User: The target is a DUF6318 domain-containing protein from Geodermatophilus: MGRAARTAAALVVATAALAGCSEAEPASETLPSTSAQAAPTTEALPPLGPADFPMPPEARQKTPAGAVEFTRYYMALGNHIATGPLDPEPLLELSNGCNTCQMVVDSYAADRTAGYMYGPSTYTFAESGPAMIEGDTAAVGFIYAESALTVYRPNGEVVQERSAAATGTLQSGAQLTWDAERVTWLVQILTVG

The starting minibinder has 83 residues: MLYAQAWKGKDGSIIVFIFESEEDIDKNAIGVLVAKNLKELVELLNEYMPELDLSPVVLETDEFPTIEELLKKKGIEVPELNQ

Structure prediction before any mutation:
């Protein structure tokens, strides 16, 4: 995710601000009932994201916390895709005119076409202060880091030119738009580092 | 010439997206500055663009410059936006 999404870090002064608190446990889907309720919950909505990595209900809220959780999910989704068959379409589907998002999608697709496989990697995400909402748009600041990524041919040989060193901590940001029809945020701007 | 779009939080926090062209606004930022307050934004701008030190402007007057005024002092355009 971060390898393809990084731009020149000339404007980033990396200060890992102490992250906001990580959150209450979101495990409260208490009514698996067929009784009709007038107001749908996130559970009643069509799922978003890949079936093996669904978008959590917290990310589907038009609130500052929802904007942060959507951005966290988006970055996690990019890393999840990297652990499987490199099917990047969900990243594009959750974006709206986002050039960096398209570059990430194209990079994963190119590696898939080449038959490349990714070694294990880890990442961190920490919000940088509260998200900001104005009308149907939001801004999210976050600190992002990825471990080194080693790319392999199917025979196990390293593809050096596609492999990447660990990023270190990167001051990052996203601008989001709200899609009321799907009840989700979409990424409009993504800047990692 | 660089362009910017600024976001202001109720707690005084600031997010600034930096763009290489006006056409890139809302599509493709080349950088982002995240600051807890105006003072930290000045420090970030001075570190990245040291040729013009904004500290004397902020510290030597009782005026409270806007985010847009600070960006313009660094040669960054802030187009009219619907924030």
């Amino acid at each position: 995710m971060g390898r393809a999404a990084r731009t020149a870090a000339a404007l980033v002064v990396a200060t890992a601000a102490l992250a906001g608190c990580s959150e209450a446990e979101p495990a409260s889907e208490t009514l698996p009932s067929t009784s009709a309720q007038a107001a749908p919950t996130t559970e009643a909505l069509p799922p978003l994201g890949p079936a093996d990595f669904p978008m959590p209900p917290e990310a589907r809220q038009k609130t500052p916390a929802g904007a942060v959780e959507f951005t966290r999910y988006y970055m996690a989704l990019g890393n999840h895709i990297a652990t499987g068959p490199l099917d990047p379409e969900p990243l594009l589907e959750l974006s709206n005119g986002c050039n960096t998002c398209q570059m990430v999608v194209d990079s994963y697709a190119a590696d898939r076409t080449a038959g490349y496989m990714y070694g294990p990697s880890t990442y961190t995400f920490a919000e940088s202060g509260p998200a900001m909402i104005e009308g149907d748009t939001a801004a999210v600041g976050f600190i992002y880091a990825e471990s080194a990524l080693t790319v392999y041919r199917p025979n196990g040989e390293v593809v050096q030119e596609r492999s990447a060193a660990a990023t270190g901590t990167l001051q990052s940001g996203a601008q989001l738009t709200w899609d009321a029809e799907r009840v989700t945020w979409l990424v409009q701007i993504l800047t990692v580092g | 010439m660089l362009y910017a779009q600024a976001w202001k939080g109720k707690d005084g926090s600031i997010i600034v997206f930096i763009f290489e062209s006006e056409e890139d606004i809302d599509k493709n930022a080349i950088g982002v500055l995240v600051a807890k307050n105006l003072k930290e934004l000045v420090e970030l701008l001075n570190e990245y663009m040291p040729e013009l030190d904004l500290s004397p402007v902020v510290l030597e007057t009782d005026e409270f410059p806007t985010i847009e005024e600070l960006l313009k002092k660094k040669g960054i355009e802030v187009p009219e936006l619907n924030q």

Where does it sit?

Expert: Its strands lie against target strands carrying Met132, Ala139, Val140, Gln171 through Gln175, Ile189 and Thr191, while a binder loop reaches the target's Asn99. All structures and binding effects here are computed predictions, not measurements.

User: What happens in a trial swapping the binder's Trp7 to Met?

Expert: Trp7, on the first strand, covers a target patch around Met132 and Ala139 and hydrogen-bonds to Gln175. The swap is predicted to impair binding severely. Met7 loses the target's Thr137, Ala138 and Gln175, suggesting that a slim, flexible chain covers too little surface.

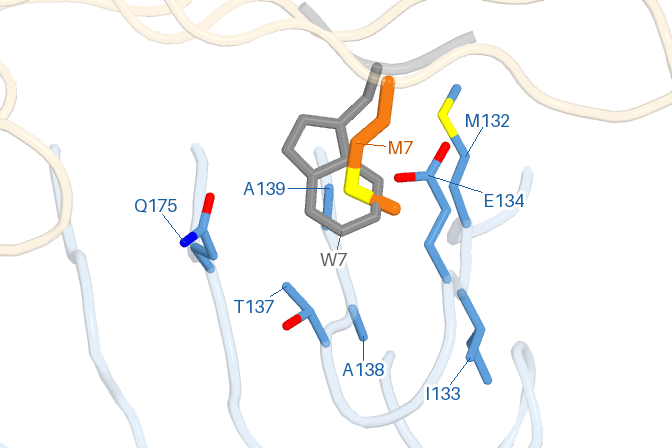
Trp7 to Met, with the old side chain gray, the new one orange, and target residues including Met132 and Gln175 blue. These views use one predicted model apiece and draw its polar contacts as dashes; some don't hold up in repeat predictions, and the text doesn't count them.

User: And Gln5 to Lys?

Expert: Gln5, on the same strand, only grazes the target's Gln175 and Ile189. The variant comes out ahead in the prediction and becomes the incumbent, the design that further swaps build on. Lys5 adds positive charge but merely brushes Gln175, so contacts do not explain the gain.

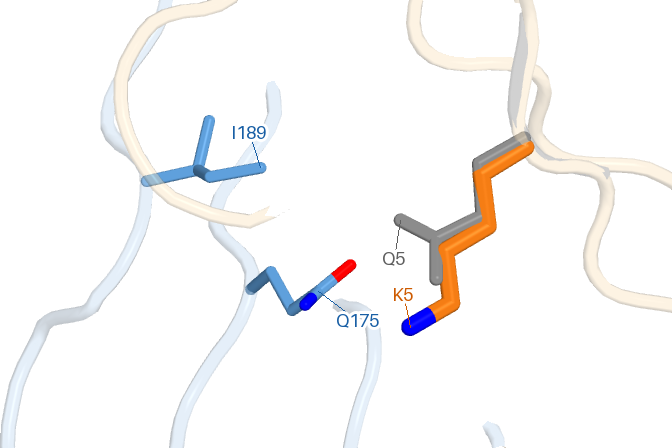
Gln5 to Lys beside the target's Gln175 and Ile189.

User: What about Trp7 to Phe with Asn28 to Asp?

Expert: Trp7 hydrogen-bonds to the target's Gln175, and loop residue Asn28 to its Asn99. The pair is about level by the score, so the incumbent stays. Both bonds disappear, but both positions still touch their partners. Phe7 covers most of the old patch, which may be enough.

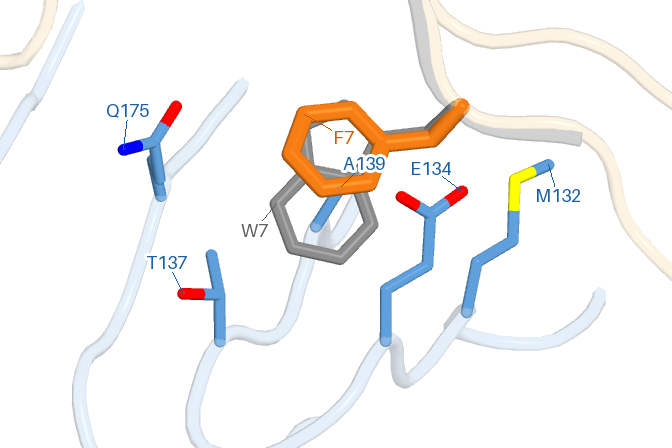
Trp7 to Phe near the target's Met132 and Gln175, with the old binder overlaid on the new pose.

User: Lys74 to Phe?

Expert: Lys74, in the third helix, has no lasting contact with the target. Predicted binding hardly changes, and the swap is dropped. Phe74 also finds no partner, probably lying too far away.

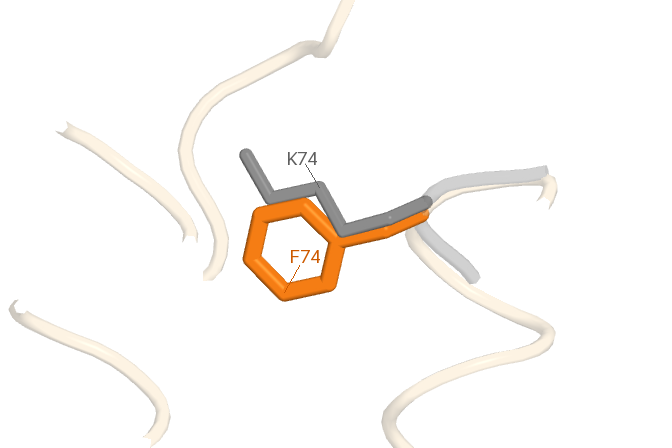
Lys74 to Phe, with no target residue near enough to draw.

User: How do Phe17 to Gln and Gly31 to Thr fare?

Expert: Phe17, on the second strand, rests on the target's Gly173, Ala174, Gln175 and Ile189; Gly31, on the third, skims its Thr191. This trial comes out far behind in the prediction, with no reliable placement of the binder. Losing a flat hydrophobic ring or crowding the glycine's spot could each be responsible.

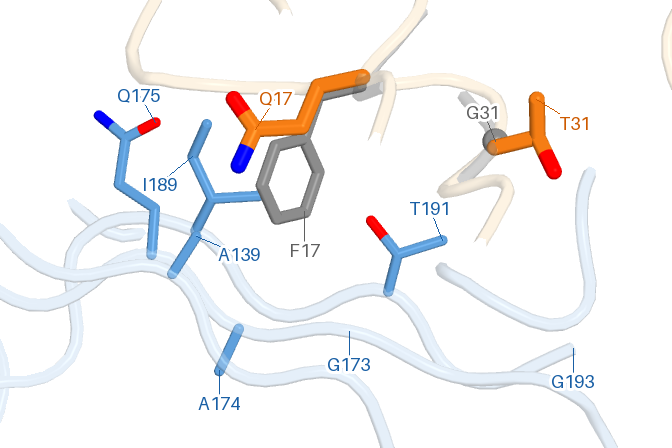
Phe17 to Gln and Gly31 to Thr, overlaid on the earlier pose near the target's Gly173, Ile189 and Thr191.

User: Asp26 to Asn together with Asn28 to Asp?

Expert: These loop residues hydrogen-bond to the target's Gln175 and Asn99, respectively. The prediction is essentially a tie, leaving the incumbent in place. Asn26 keeps its bond and touches the target's Gln188, while Asp28 keeps only packing. The loop seems to tolerate moving its negative charge.

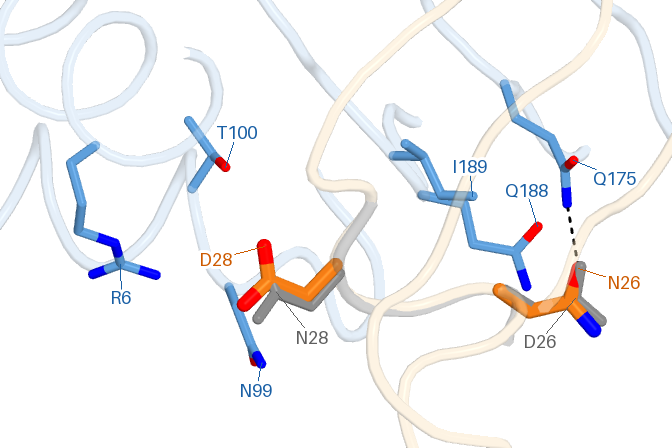
Asp26 to Asn and Asn28 to Asp with the target's Asn99, Gln175 and Gln188.

User: What about Trp7 to Thr plus Phe17 to His?

Expert: The original rings cover neighboring target patches that meet at Gln175. The variant is far inferior by the score, and its pose is uncertain. Both replacements are smaller and more polar, so lost hydrophobic cover is plausible, though neither can be blamed individually.

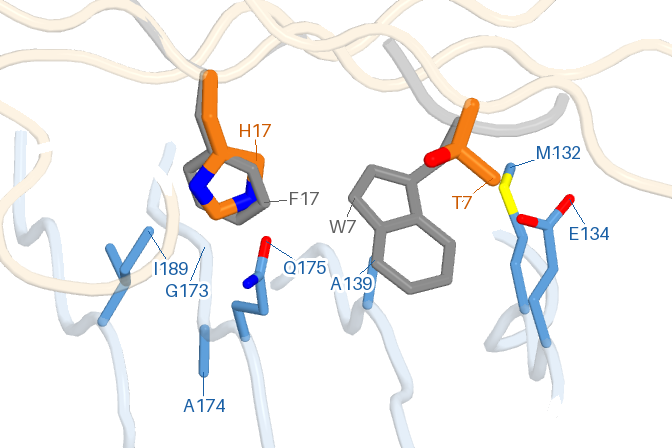
Trp7 to Thr and Phe17 to His, overlaid on the earlier pose near the target's Met132, Gln175 and Ile189.

User: Lys27 to Gln with Asn28 to Asp?

Expert: Both loop residues hydrogen-bond to the target's Asn99, Lys27 backbone to backbone. Predicted binding holds steady, and neither swap is kept. Gln27 preserves that bond, presumably because it needs no particular side chain, while Asp28 again loses its own.

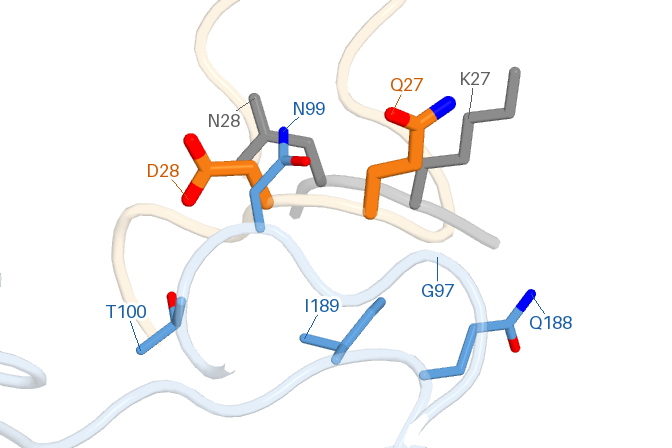
Lys27 to Gln and Asn28 to Asp near the target's Gly97, Asn99 and Thr100.

User: And Asn28 to Asp alone?

Expert: Asn28 both touches and hydrogen-bonds to the target's Asn99. This trial roughly matches the incumbent by the score and does not replace it. Asp28 retains only the packing, while the binder's Phe17 and Ala29 pick up target Thr191, and its Val32 target Gln171. The bond appears dispensable, or compensated.

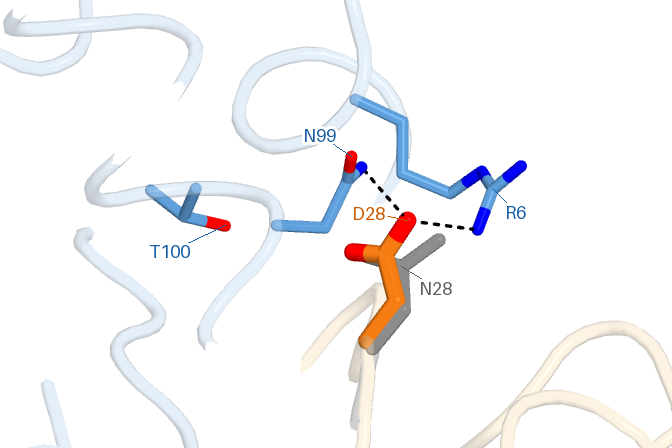
Asn28 to Asp beside the target's Asn99 and Thr100.

User: What does Lys5 to Tyr do?

Expert: Lys5 makes only glancing contact with the target's Gln175. Tyrosine is predicted to impair binding greatly, so lysine stays. Tyr5 grazes the same residue; lost charge or added bulk might matter, but the contacts offer no explanation.

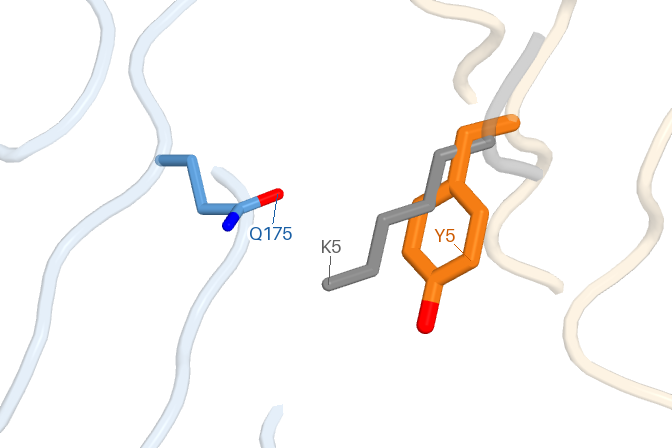
Lys5 to Tyr beside the target's Gln175.

User: Ile14 to His with Val32 to Ile?

Expert: Ile14, on the second strand, brushes the target's Met132; Val32, on the third, lies against its Ser172, Gly173 and Thr191. The prediction shows little difference, and the incumbent stands. His14 remains peripheral and the longer Ile32 adds target Gln171, but the binder's Trp7 loses its hydrogen bond. Gains and losses may cancel.

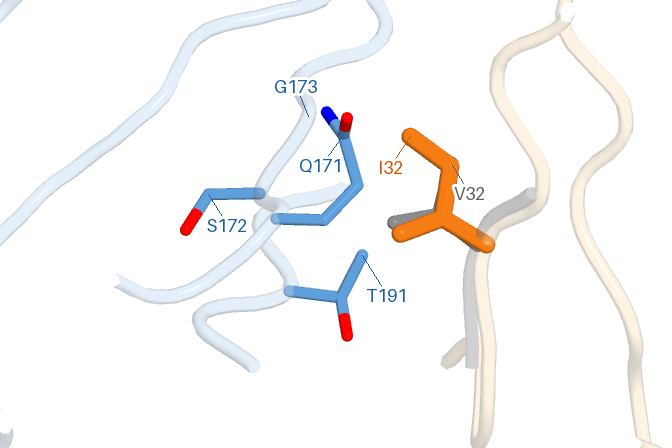
Val32 to Ile with the target's Gln171, Ser172, Gly173 and Thr191.

User: Asp26 to Asn by itself?

Expert: Asp26 hydrogen-bonds to the target's Gln175. The swap is about even by the score and is not adopted. Asn26 bonds to the same partner, suggesting that negative charge is unnecessary here.

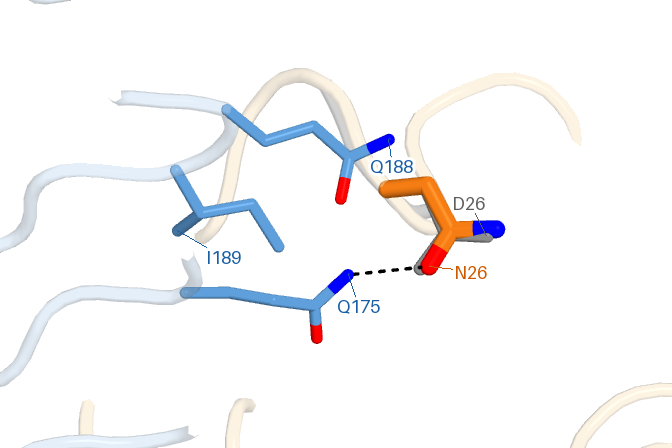
Asp26 to Asn near the target's Gln175 and Gln188, with the old binder overlaid on the new pose.

User: How about Phe19 to Met and Val34 to Ile?

Expert: Phe19, on the second strand, meets the target's Ile189, and Val34, on the third, its Gln171. Together the swaps come out far behind in the prediction, without a dependable pose. Both remain hydrophobic, so shape may matter at one or both positions.

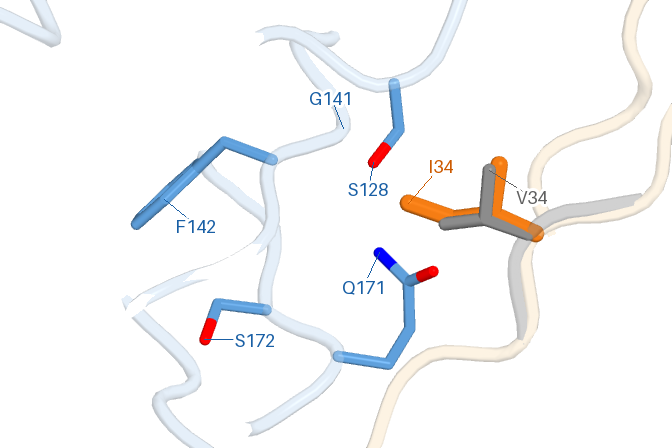
Val34 to Ile, overlaid on the earlier pose near the target's Gly141 and Gln171.

User: Asn28 to Ser?

Expert: Asn28 has its hydrogen bond to the target's Asn99. Predicted binding is practically unchanged, so asparagine stays. The shorter Ser28 touches Asn99 without bonding, another hint that this bond contributes little.

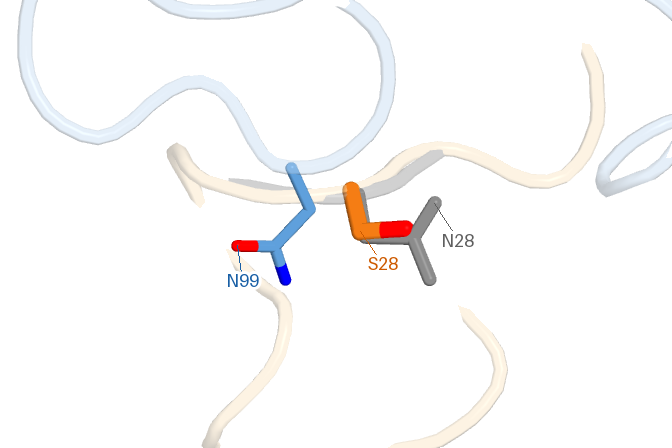
Asn28 to Ser beside the target's Asn99, with the old binder overlaid on the new pose.

User: Asp26 to Thr with Val34 to Ala?

Expert: Asp26 bonds to the target's Gln175, while Val34 leans on its Gln171. The pair is greatly inferior by the score, and no trustworthy pose emerges. Branched threonine may suit the loop poorly, or alanine may leave a gap; this trial cannot separate them.

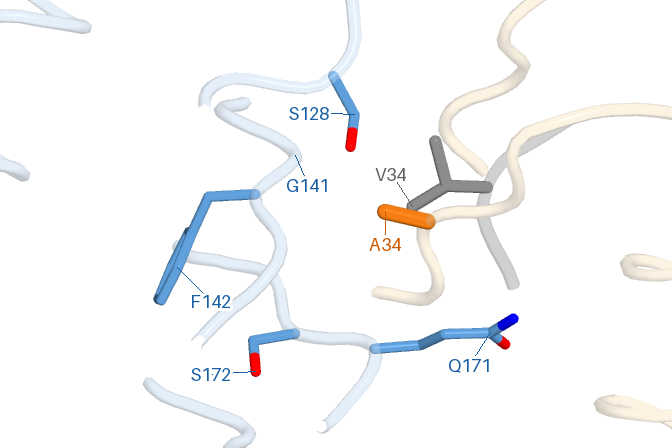
Val34 to Ala near the target's Ser128, Gly141 and Gln171.

User: What about Ile14 to Met and Ile15 to Val?

Expert: Ile14 skims the target's Met132, whereas its strand neighbor Ile15 nestles against target Met132, Ala139 and Val140. The swaps are predicted to impair binding. Met14 stays marginal, and Val15 loses Val140. The binder's Lys27 also loses its backbone bond, although its Val34 gains target Gly141. A less completely filled hydrophobic patch is one possible cause.

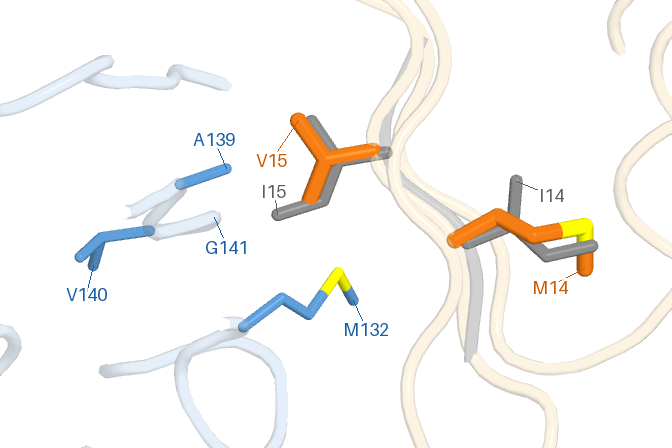
Ile14 to Met and Ile15 to Val near the target's Met132 and Val140, with the old binder overlaid on the new pose.

User: Trp7 to Phe with Pro79 to Val?

Expert: Trp7 spans the target patch around Met132 and bonds to Gln175; Pro79, in a loop, has no persistent target contact. This variant is superior by the score and becomes the incumbent. Phe7 retains the target's Met132, Thr137, Ala139 and Gln175, without the bond. Val79 has no steady partner, but the binder's Asn82 now reaches target Glu134. Since Phe7 looks neutral alongside Asp28, removing proline may help by letting the tail reposition, though no trial isolates that swap.

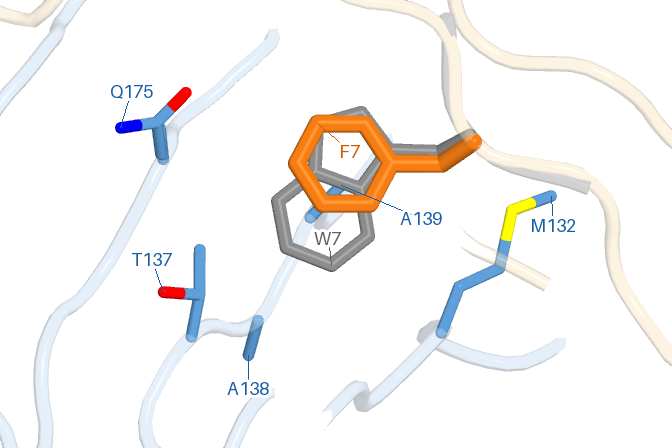
Trp7 to Phe near the target's Met132, Ala139 and Gln175, with the old binder overlaid on the new pose.

User: Glu20 to Ala with Glu40 to Arg?

Expert: Neither Glu20, in a loop, nor Glu40, in the first helix, steadily touches the target. The variant comes out behind in the prediction. Its new residues make no lasting contact either, leaving the loss unexplained, though the binder's charge shifts in the positive direction.

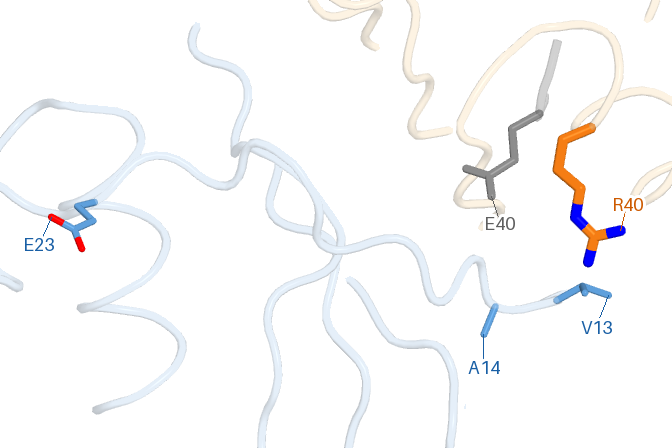
Glu40 to Arg with the target's Val13, Ala14 and Glu23.

User: Which design is best overall?

Expert: The incumbent carrying Gln5 to Lys, Trp7 to Phe and Pro79 to Val, which comes out far ahead of the start in the prediction and has a confidently modelled interface.

Its sequence is: MLYAKAFKGKDGSIIVFIFESEEDIDKNAIGVLVAKNLKELVELLNEYMPELDLSPVVLETDEFPTIEELLKKKGIEVVELNQ

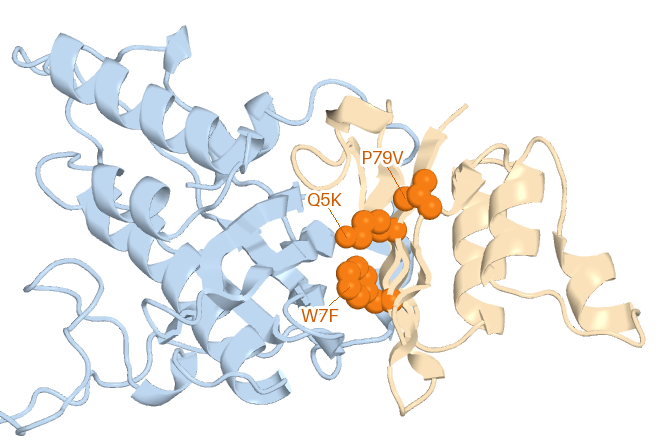
The whole final complex, with the target pale blue, the binder pale orange and side chains that differ from the start as orange spheres.

User: What does this target want from a binder?

Expert: The predictions favor a closely fitted hydrophobic face on the binder's strands. That means an aromatic ring at position 7 over the target's Met132 and Ala139, Ile15 reaching target Val140, Phe17 and Phe19 against target Ile189, Val or Ile at 32 over target Gly173, and Val34 beside target Gln171. Support for the choices at 15, 17, 19, 32 and 34 comes only from paired swaps.

Around that face, they favor Lys at binder position 5, Asp or Asn at 26 to bond with the target's Gln175, and Val79 in company with Phe7. Binder positions 27 and 28 tolerate the polar alternatives tried.

They disfavor Met at 7 and Tyr at 5, as well as the pairs that make the aromatic positions polar, shorten Ile15, resize Val34, or replace both Glu20 and Glu40.